The target is the cysteine proteinase inhibitor from Buddleja alternifolia.

Target sequence: MATEVISPIQGINKPYADTKDGEQKTEYGGITQIPDAQHDIHIIHLARWAVDDYNKETESSLKFKRVVSAKKQIVSGINYYIILEATDHAGHHKKTYEATVWEMNSRELLDFKELHHH

Starting binder, a nanobody numbered sequentially along its chain: EVQLVESGGGLVQPGGSLTLSCAASGFTVGSAAMAWYRQAPGKKRELVAGITKNGRTGYMDSVKGRFTISRDNAKNSVYLQMNSLRAEDTAVYYCATGRDDDNFPYGEDDEDLLWGQGTLVTVSS

The two are predicted to dock like this:
């Protein structure tokens, strides 16, 4: 978190300082795409972890296959919205899921659901 | 017959370097996605680094800046240069390939990926 910069102008309250010398800021609460998420090994590890956590919580046996895409949302930490493929029973029925993973100093699976496409 | 043979593992002190090699036969590494995985005792195999068919590379966060994956099509081989080694890098390292697409190969058993026999890296603290 950046420290609040006090304006040199006396008697006037200014909002957060506008020091933007080449810095890019992501707005809190905004959802942004993660470029090339299918090749981002951090996202791949989050996706595998999410499938493992879902399996443990629901006594399921999904096998993680790949990341399709992902988005992030800066909150207190980061919410990742990961579209992934996994198979269940025998590996013949590949399905698409969305996992919502919150990460800061630890990880939490917030949601995991099958997506349907036609 | 398709085979992957890893080599170059060994015992090294923290801060040291090793180069792992993966010699492929029965297919051309330049037309496939390749990856290095590692497995520490009691842990699942984890993807360390990957290189796609078109040469895009990726690394797990803990090895970025220390490890480099590369491919030599003339020798039909893939390499993992490991620098600034740490105790937590101790593992059996595996070379892997899978379906011929633009993703890094991922899987947990022989039916998902083709694996080599592995090469042991020990970083003594």
């Amino acid at each position: 978190m950046a420290t609040e910069v006090i304006s040199p102008i006396q008697g006037i309250n200014k909002p957060y300082a506008d020091t933007k010398d080449g810095e890019q800021k992501t707005e809190y609460g905004g959802i942004t795409q993660i470029p090339d998420a299918q090749h981002d090994i951090h996202i791949i590890h989050l996706a595998r972890w999410a499938v493992d956590d879902y399996n443990k919580e629901t006594e399921s046996s999904l096998k993680f296959k790949r990341v399709v895409s992902a988005k992030k949302q800066i909150v207190s930490g980061i919410n990742y919205y990961i579209i992934l493929e996994a198979t269940d029973h025998a590996g013949h029925h590949k399905k698409t899921y969305e996992a919502t993973v919150w990460e800061m100093n630890s990880r939490e699976l917030l949601d995991f659901k099958e997506l349907h496409h036609h | 017959e398709v085979q992957l043979v890893e080599s170059g593992g060994g015992l090294v002190q923290p801060g040291g370097s090793l180069t792992l090699s993966c010699a492929a036969s029965g297919f051309t590494v330049g037309s496939a996605a390749m990856a290095w995985y590692r497995q520490a005792p009691g842990k699942k195999r984890e993807l360390v680094a990957g290189i796609t068919k078109n040469g895009r590379t990726g690394y797990m966060d803990s090895v970025k800046g220390r490890f480099t994956i590369s491919r030599d099509n003339a020798k039909n081989s893939v390499y993992l240069q490991m620098n600034s080694l740490r105790a937590e890098d101790t593992a059996v390292y595996y070379c892997a390939t899978g379906r011929d697409d633009d993703n890094f190969p991922y899987g947990e058993d022989d039916e998902d990926l083709l694996w080599g026999q592995g090469t042991l890296v020990t970083v003594s603290s």

All structures and binding effects here are computed predictions, not experimental findings.

## Mutant 1

Problem: Is any binding penalty predicted from F104E in the binder?

Solution: Yes, a penalty is predicted. In the starting design, F104 in the CDR3 loop rests against target H39 and I41. The mutant cannot be placed reliably on the target, so its contacts are unknown, but a charged glutamate probably suits this partly nonpolar patch less than an aromatic ring does. The starting design remains the template, the best design so far and the basis for the next mutant.

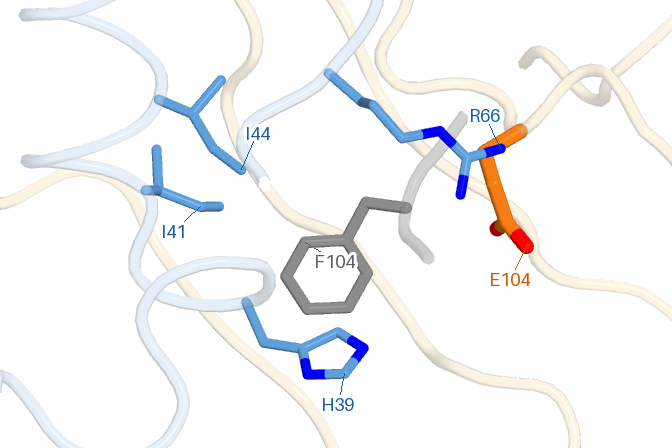
F104E is overlaid on the template's pose near target H39, I41, I44 and R66, with the old side chain gray, the new one orange and target residues blue. These views use one predicted model apiece and draw its polar contacts as dashes; the description keeps to bonds found in a majority of the models.

## Mutant 2

Problem: Briefly, what is R56E expected to do to binding?

Solution: It greatly impairs predicted binding. Binder R56, in CDR2, forms a salt bridge with target D36 and lies against D36 and H39. No dependable pose emerges for the mutant, though reversing the charge would plausibly turn attraction to D36 into repulsion. The template keeps R56.

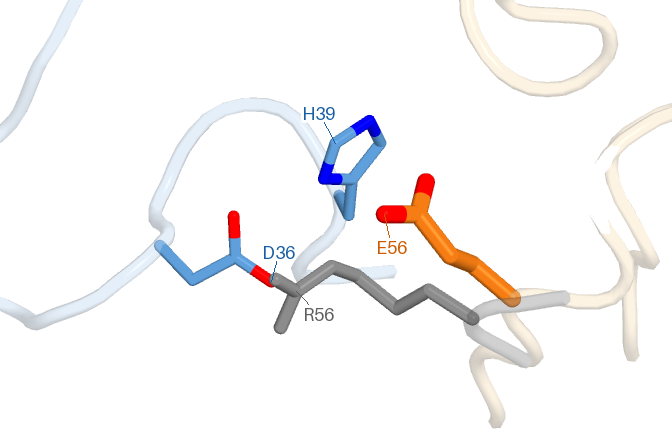
R56E is shown beside target D36 and H39.

## Mutant 3

Problem: Is the R56E/N103D/Y106F mutant predicted to be a stronger binder?

Solution: No, it is predicted to be much weaker. Two CDR3 mutations join the charge reversal. Binder N103 only grazes target Q38, H39 and R66, whereas binder Y106 sits against target I44, R48 and F64 and hydrogen-bonds to R48. The new contacts are uncertain. R56E could account for the loss by itself, so this says little about the other mutations. None is kept.

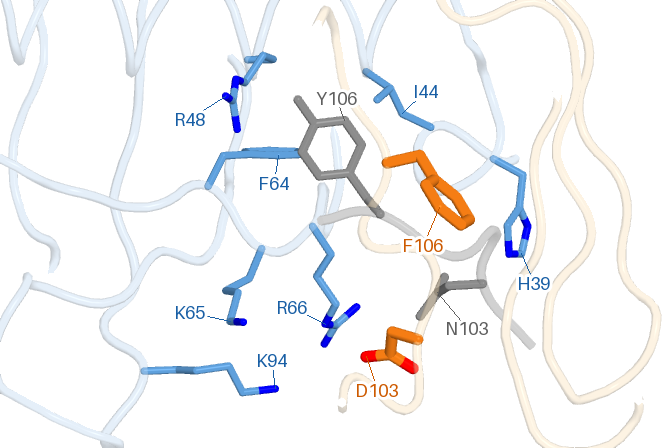
Y106F and N103D appear with target residues including H39, I44, R48, F64 and R66.

## Mutant 4

Problem: Is Y106I worth making in the binder?

Solution: Probably not; binding is predicted to fall. Isoleucine is hydrophobic, but it lacks the reach, ring and hydroxyl that tyrosine offers to target I44, R48 and F64. Nonpolar character alone seems insufficient here, although there is no trustworthy pose to confirm this. Y106 stays.

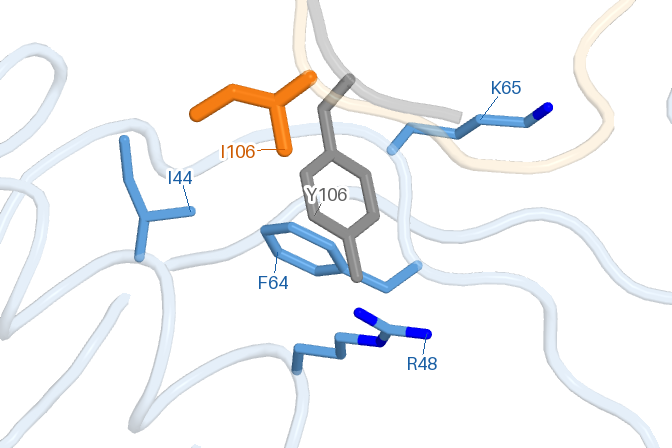
Y106I is overlaid on the template's pose beside target I44, R48, F64 and K65.

## Mutant 5

Problem: Does G50M/Y106F/E108M weaken or strengthen the binder's modelled grip?

Solution: It weakens the modelled grip sharply. Binder G50, in CDR2, brushes target I41, and binder E108, in CDR3, forms a salt bridge with target R48 while lying near the like-charged D52. The mutations add bulk at position 50 and remove both the E108 charge and the Y106 hydroxyl. Crowding or the loss of polar partners for R48 may be responsible, but the mutant's placement is unresolved. The template is unchanged.

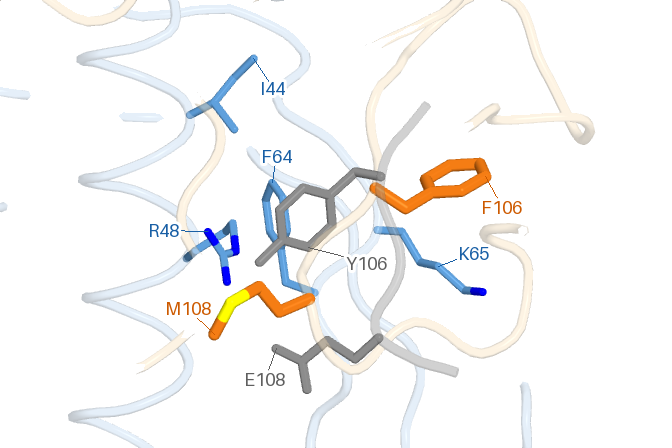
Y106F and E108M are shown with target I44, R48, F64 and K65.

## Mutant 6

Problem: Would N103D/Y106F/D112E be expected to hurt the binder's grip?

Solution: Yes, it is expected to weaken binding. Binder D112, in CDR3, forms salt bridges with target K63 and K65, and glutamate keeps that charge on a longer side chain. Meanwhile, binder position 103 gains a charge and position 106 loses its hydroxyl. With no reliable pose, the contacts cannot show which change matters. All three are set aside.

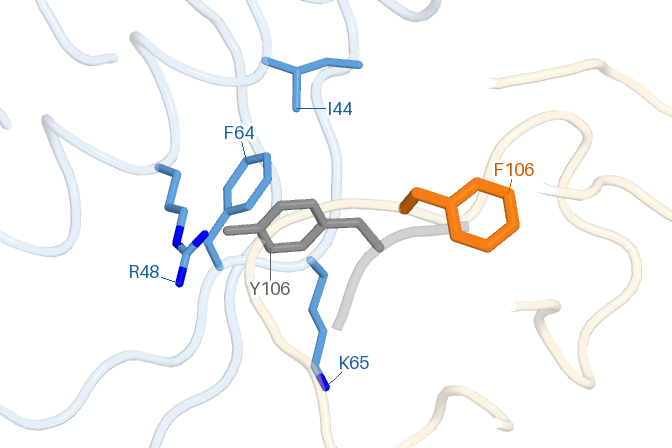
Y106F is overlaid on the template's pose near target I44, R48, F64 and K65.

## Mutant 7

Problem: Is any binding penalty predicted from G58N?

Solution: None; the prediction is a bonus. Binder G58, in CDR2, hardly reaches target H39 and I41. Asparagine settles against both and hydrogen-bonds to the H39 backbone. Nearby, binder T52 takes over from R56 in packing against H39. The gain probably comes from filling unused space with a small polar side chain that can pair with the target loop's backbone. The G58N mutant becomes the template.

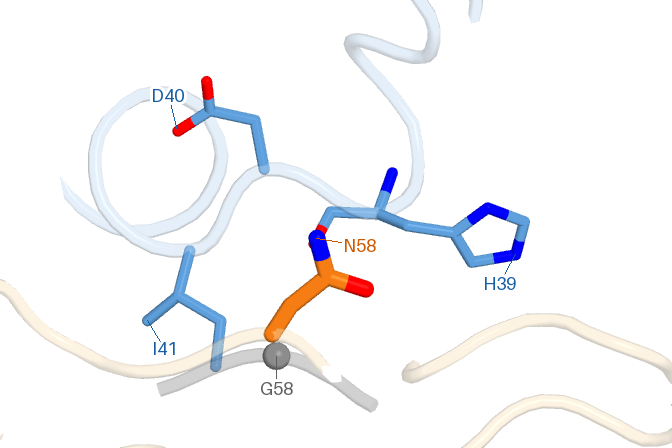
G58N is shown beside target H39, D40 and I41.

## Mutant 8

Problem: Briefly, what is R56E/N103D/Y106F expected to do to binding on this template?

Solution: It impairs predicted binding. The salt bridge from binder R56 to target D36 gives way to neighbouring negative charges. Binder F106 merely skims target F64 and K65, losing tyrosine's hold on I44 and R48. Binder D103 gains a hydrogen bond to target H39, but the backbone hydrogen bonds from binder R45 to target R48 and from binder D102 to target H39 disappear. These losses apparently outweigh the new bond, and the template stands.

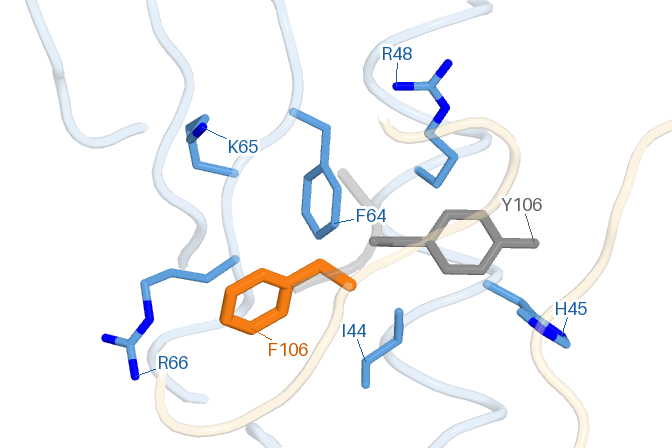
Y106F appears among target I44, H45, R48, F64, K65 and R66.

## Mutant 9

Problem: Is the T52S/R56S/N58Y mutant predicted to be a stronger binder?

Solution: No, it is predicted to be far weaker. These CDR2 positions all face one target loop: T52 meets its H39, R56 pairs with its D36, and N58 engages its H39 and I41. The serines remove a methyl group and a positive charge, while tyrosine replaces a compact amide with a large ring. Together they may spoil the fit, though the new arrangement is uncertain. None is carried forward.

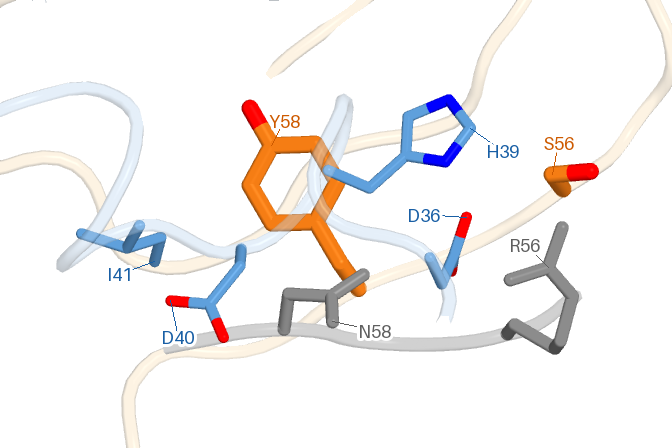
N58Y and R56S are shown with target D36, H39, D40 and I41.

## Mutant 10

Problem: Is Y106F worth making on its own?

Solution: Probably not; a drop in binding is predicted. Binder Y106 lies against target I44, R48 and F64 and hydrogen-bonds to R48. Phenylalanine instead rests on target H39 and I44, while binder E108 comes to lie against target R48. Since only the hydroxyl is removed, it probably helps position the ring in this template. Tyrosine is retained.

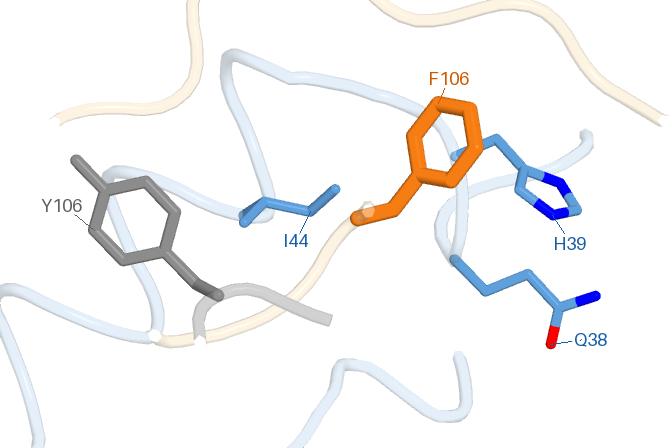
Y106F is shown near target Q38, H39 and I44, with the template overlaid on the mutant's pose.

## Mutant 11

Problem: Does G50Y/F104Q/D112W weaken or strengthen the modelled grip?

Solution: It weakens the modelled grip greatly. Where glycine only brushes target I41, binder Y50 packs against H39 and I41 and hydrogen-bonds to the H39 backbone. Binder W112 meets target K65 and G91, whereas D112 has no lasting contact in this template. Binder Q104, however, gives up the ring's contact with target H39 and just grazes R66.

The binder also shifts. Its D102 and G107 gain backbone hydrogen bonds to target R66 and R48, respectively, but its R45 lets go of R48, and its T52 and D102 let go of H39. The new contacts seem a poor exchange for the displaced ones. The template stays.

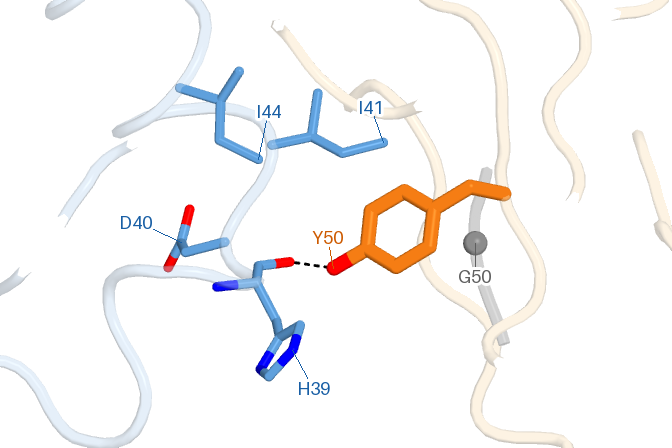
G50Y is shown beside target H39, D40, I41 and I44.

## Mutant 12

Problem: Would T52I/F104R/E111R be expected to hurt the binder's grip?

Solution: Yes, it is expected to weaken binding severely. Binder T52 and F104 both lean on target H39, and binder E111, in CDR3, lightly touches target K65. Isoleucine may crowd H39, and the arginines may be unwelcome near the target's basic K63 to R66 strand. Without a credible pose, these remain guesses. The mutations are dropped.

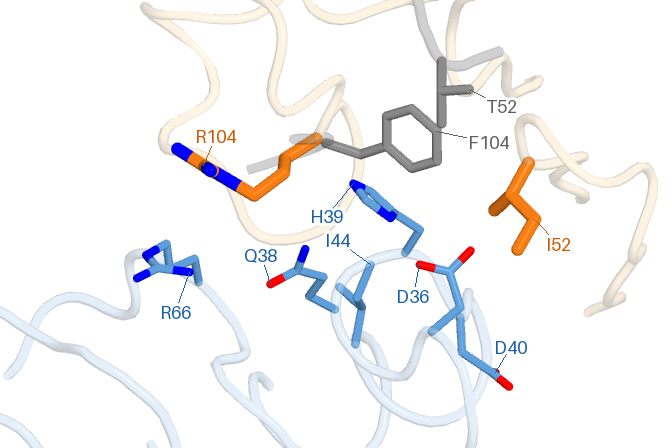
F104R and T52I appear with target D36, Q38, H39, D40, I44 and R66.

## Mutant 13

Problem: Is any binding penalty predicted from N103D alone?

Solution: Yes, a large penalty is predicted. Binder N103 has glancing contact with target Q38, H39 and R66, and aspartate keeps only that with R66. The larger changes lie elsewhere: binder R45 and D102 lose their backbone hydrogen bonds to target R48 and H39, respectively, and binder T52 comes away from H39. An extra negative charge in an already acidic CDR3 may unsettle this version of the loop. The template is unchanged.

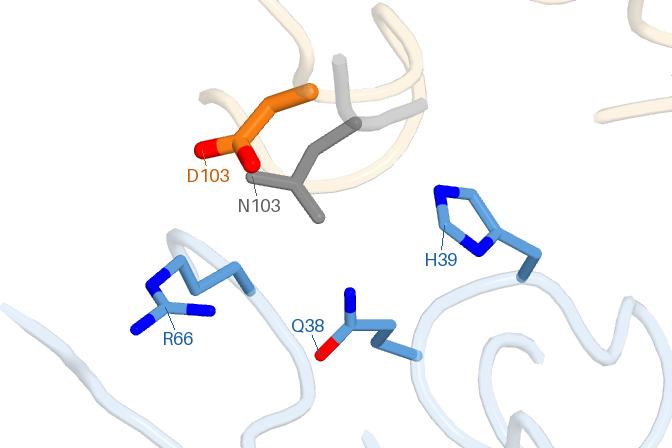
N103D is shown with target Q38, H39 and R66.

## Mutant 14

Problem: Briefly, what is N58H/F104S/Y106L expected to do to binding?

Solution: It strongly impairs predicted binding. Binder H58 preserves asparagine's contacts with target H39 and I41, including the backbone hydrogen bond. Binder S104, though, loses the ring's hold on target H39, and binder L106 meets H39 instead of I44, R48 and F64. The pose moves, and binder R45 and D102 lose their backbone hydrogen bonds to the target. Removing both CDR3 rings is a plausible cause, but these mutations are not tested separately. None is kept.

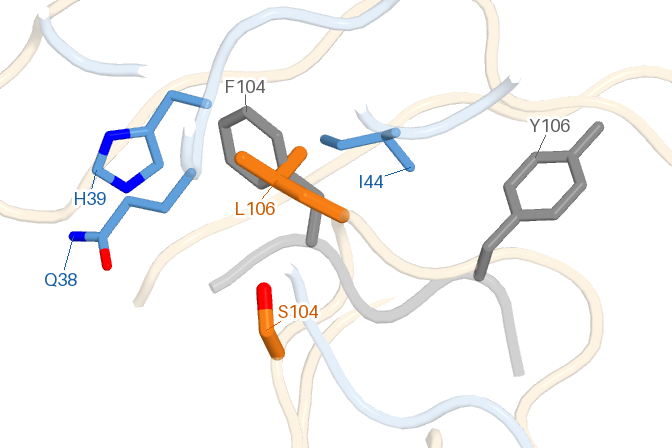
Y106L and F104S are shown near target Q38, H39 and I44, with the template overlaid on the mutant's pose.

## Mutant 15

Problem: Is the N103D/P105G/L113A mutant predicted to be a stronger binder?

Solution: Yes, it is predicted to be stronger. The mutated CDR3 residues themselves touch little. D103 still grazes target Q38 and R66, though no longer H39. G105 skims target I44, F64, K65 and R66, where proline has no stable contact, and neither leucine nor alanine at binder position 113 engages the target steadily.

Their neighbours change more. Binder G107 gains a backbone-to-backbone hydrogen bond with target F64, and binder D110 gains a salt bridge with target K65. Binder Y106 trades its packing on target I44 and R48, and its earlier hydrogen bond, for a backbone hydrogen bond to R48. Replacing rigid proline with flexible glycine may let the loop lie along the target strand and accommodate D103, but the credit belongs to the combination. This mutant becomes the template.

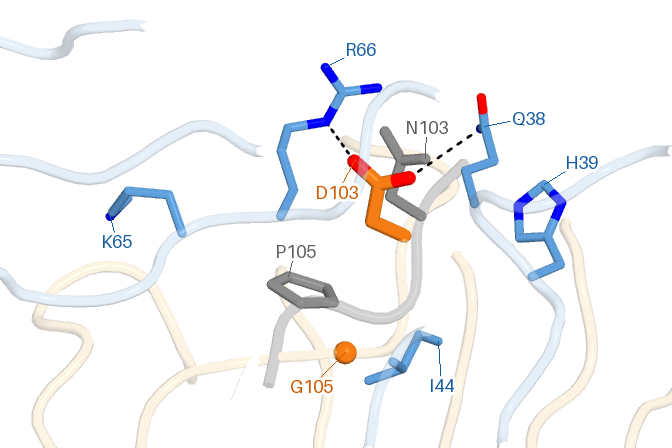
N103D and P105G appear with target Q38, H39, I44, K65 and R66.

## What this target wants

The best design overall is G58N/N103D/P105G/L113A. It is predicted to bind far better than the start, and its interface is modelled with moderate confidence.

Final sequence: EVQLVESGGGLVQPGGSLTLSCAASGFTVGSAAMAWYRQAPGKKRELVAGITKNGRTNYMDSVKGRFTISRDNAKNSVYLQMNSLRAEDTAVYYCATGRDDDDFGYGEDDEDALWGQGTLVTVSS

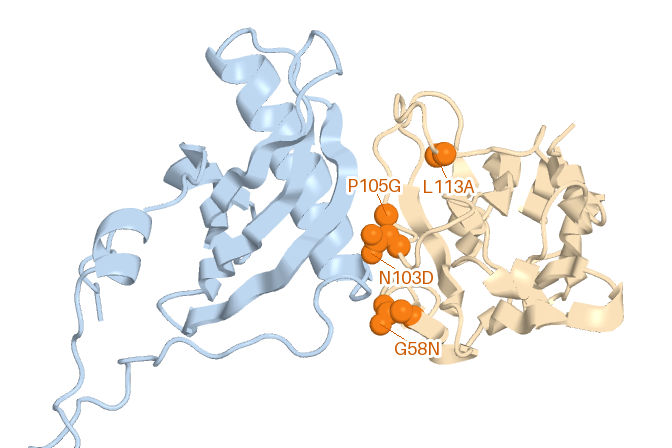
The final complex is shown with the target pale blue, the binder pale orange and the side chains that differ from the start as orange spheres.

At the target's D36 to D40 loop and the adjoining I41, the predictions favor a close fit from CDR2 and CDR3. Binder position 56 suits a positive side chain opposite D36. Position 58 suits a compact polar one that can hydrogen-bond to the target backbone, and position 104 suits an aromatic ring over H39, I41 and I44. Binder T52 and D102 complete the hold on H39.

Along the target helix, the modelled interface uses the binder's framework: nonpolar L47 covers I41 and I44, M60 meets H45, and R45 makes a backbone hydrogen bond to R48. These binder positions are untested by mutation.

At the target's K63 to R66 strand, the predictions favor a CDR3 that pairs its backbone with F64 and offers acidic side chains, at binder positions 110 to 112, to K63 and K65. Tyrosine is preferred to phenylalanine or isoleucine at binder position 106, although those comparisons precede the change in its contacts.

The predictions argue against a negative charge opposite target D36, against replacing the rings of binder F104 and Y106, and against N103D on its own. That mutation is costly alone yet present in the best design, so loop mutations are best judged together with their neighbours.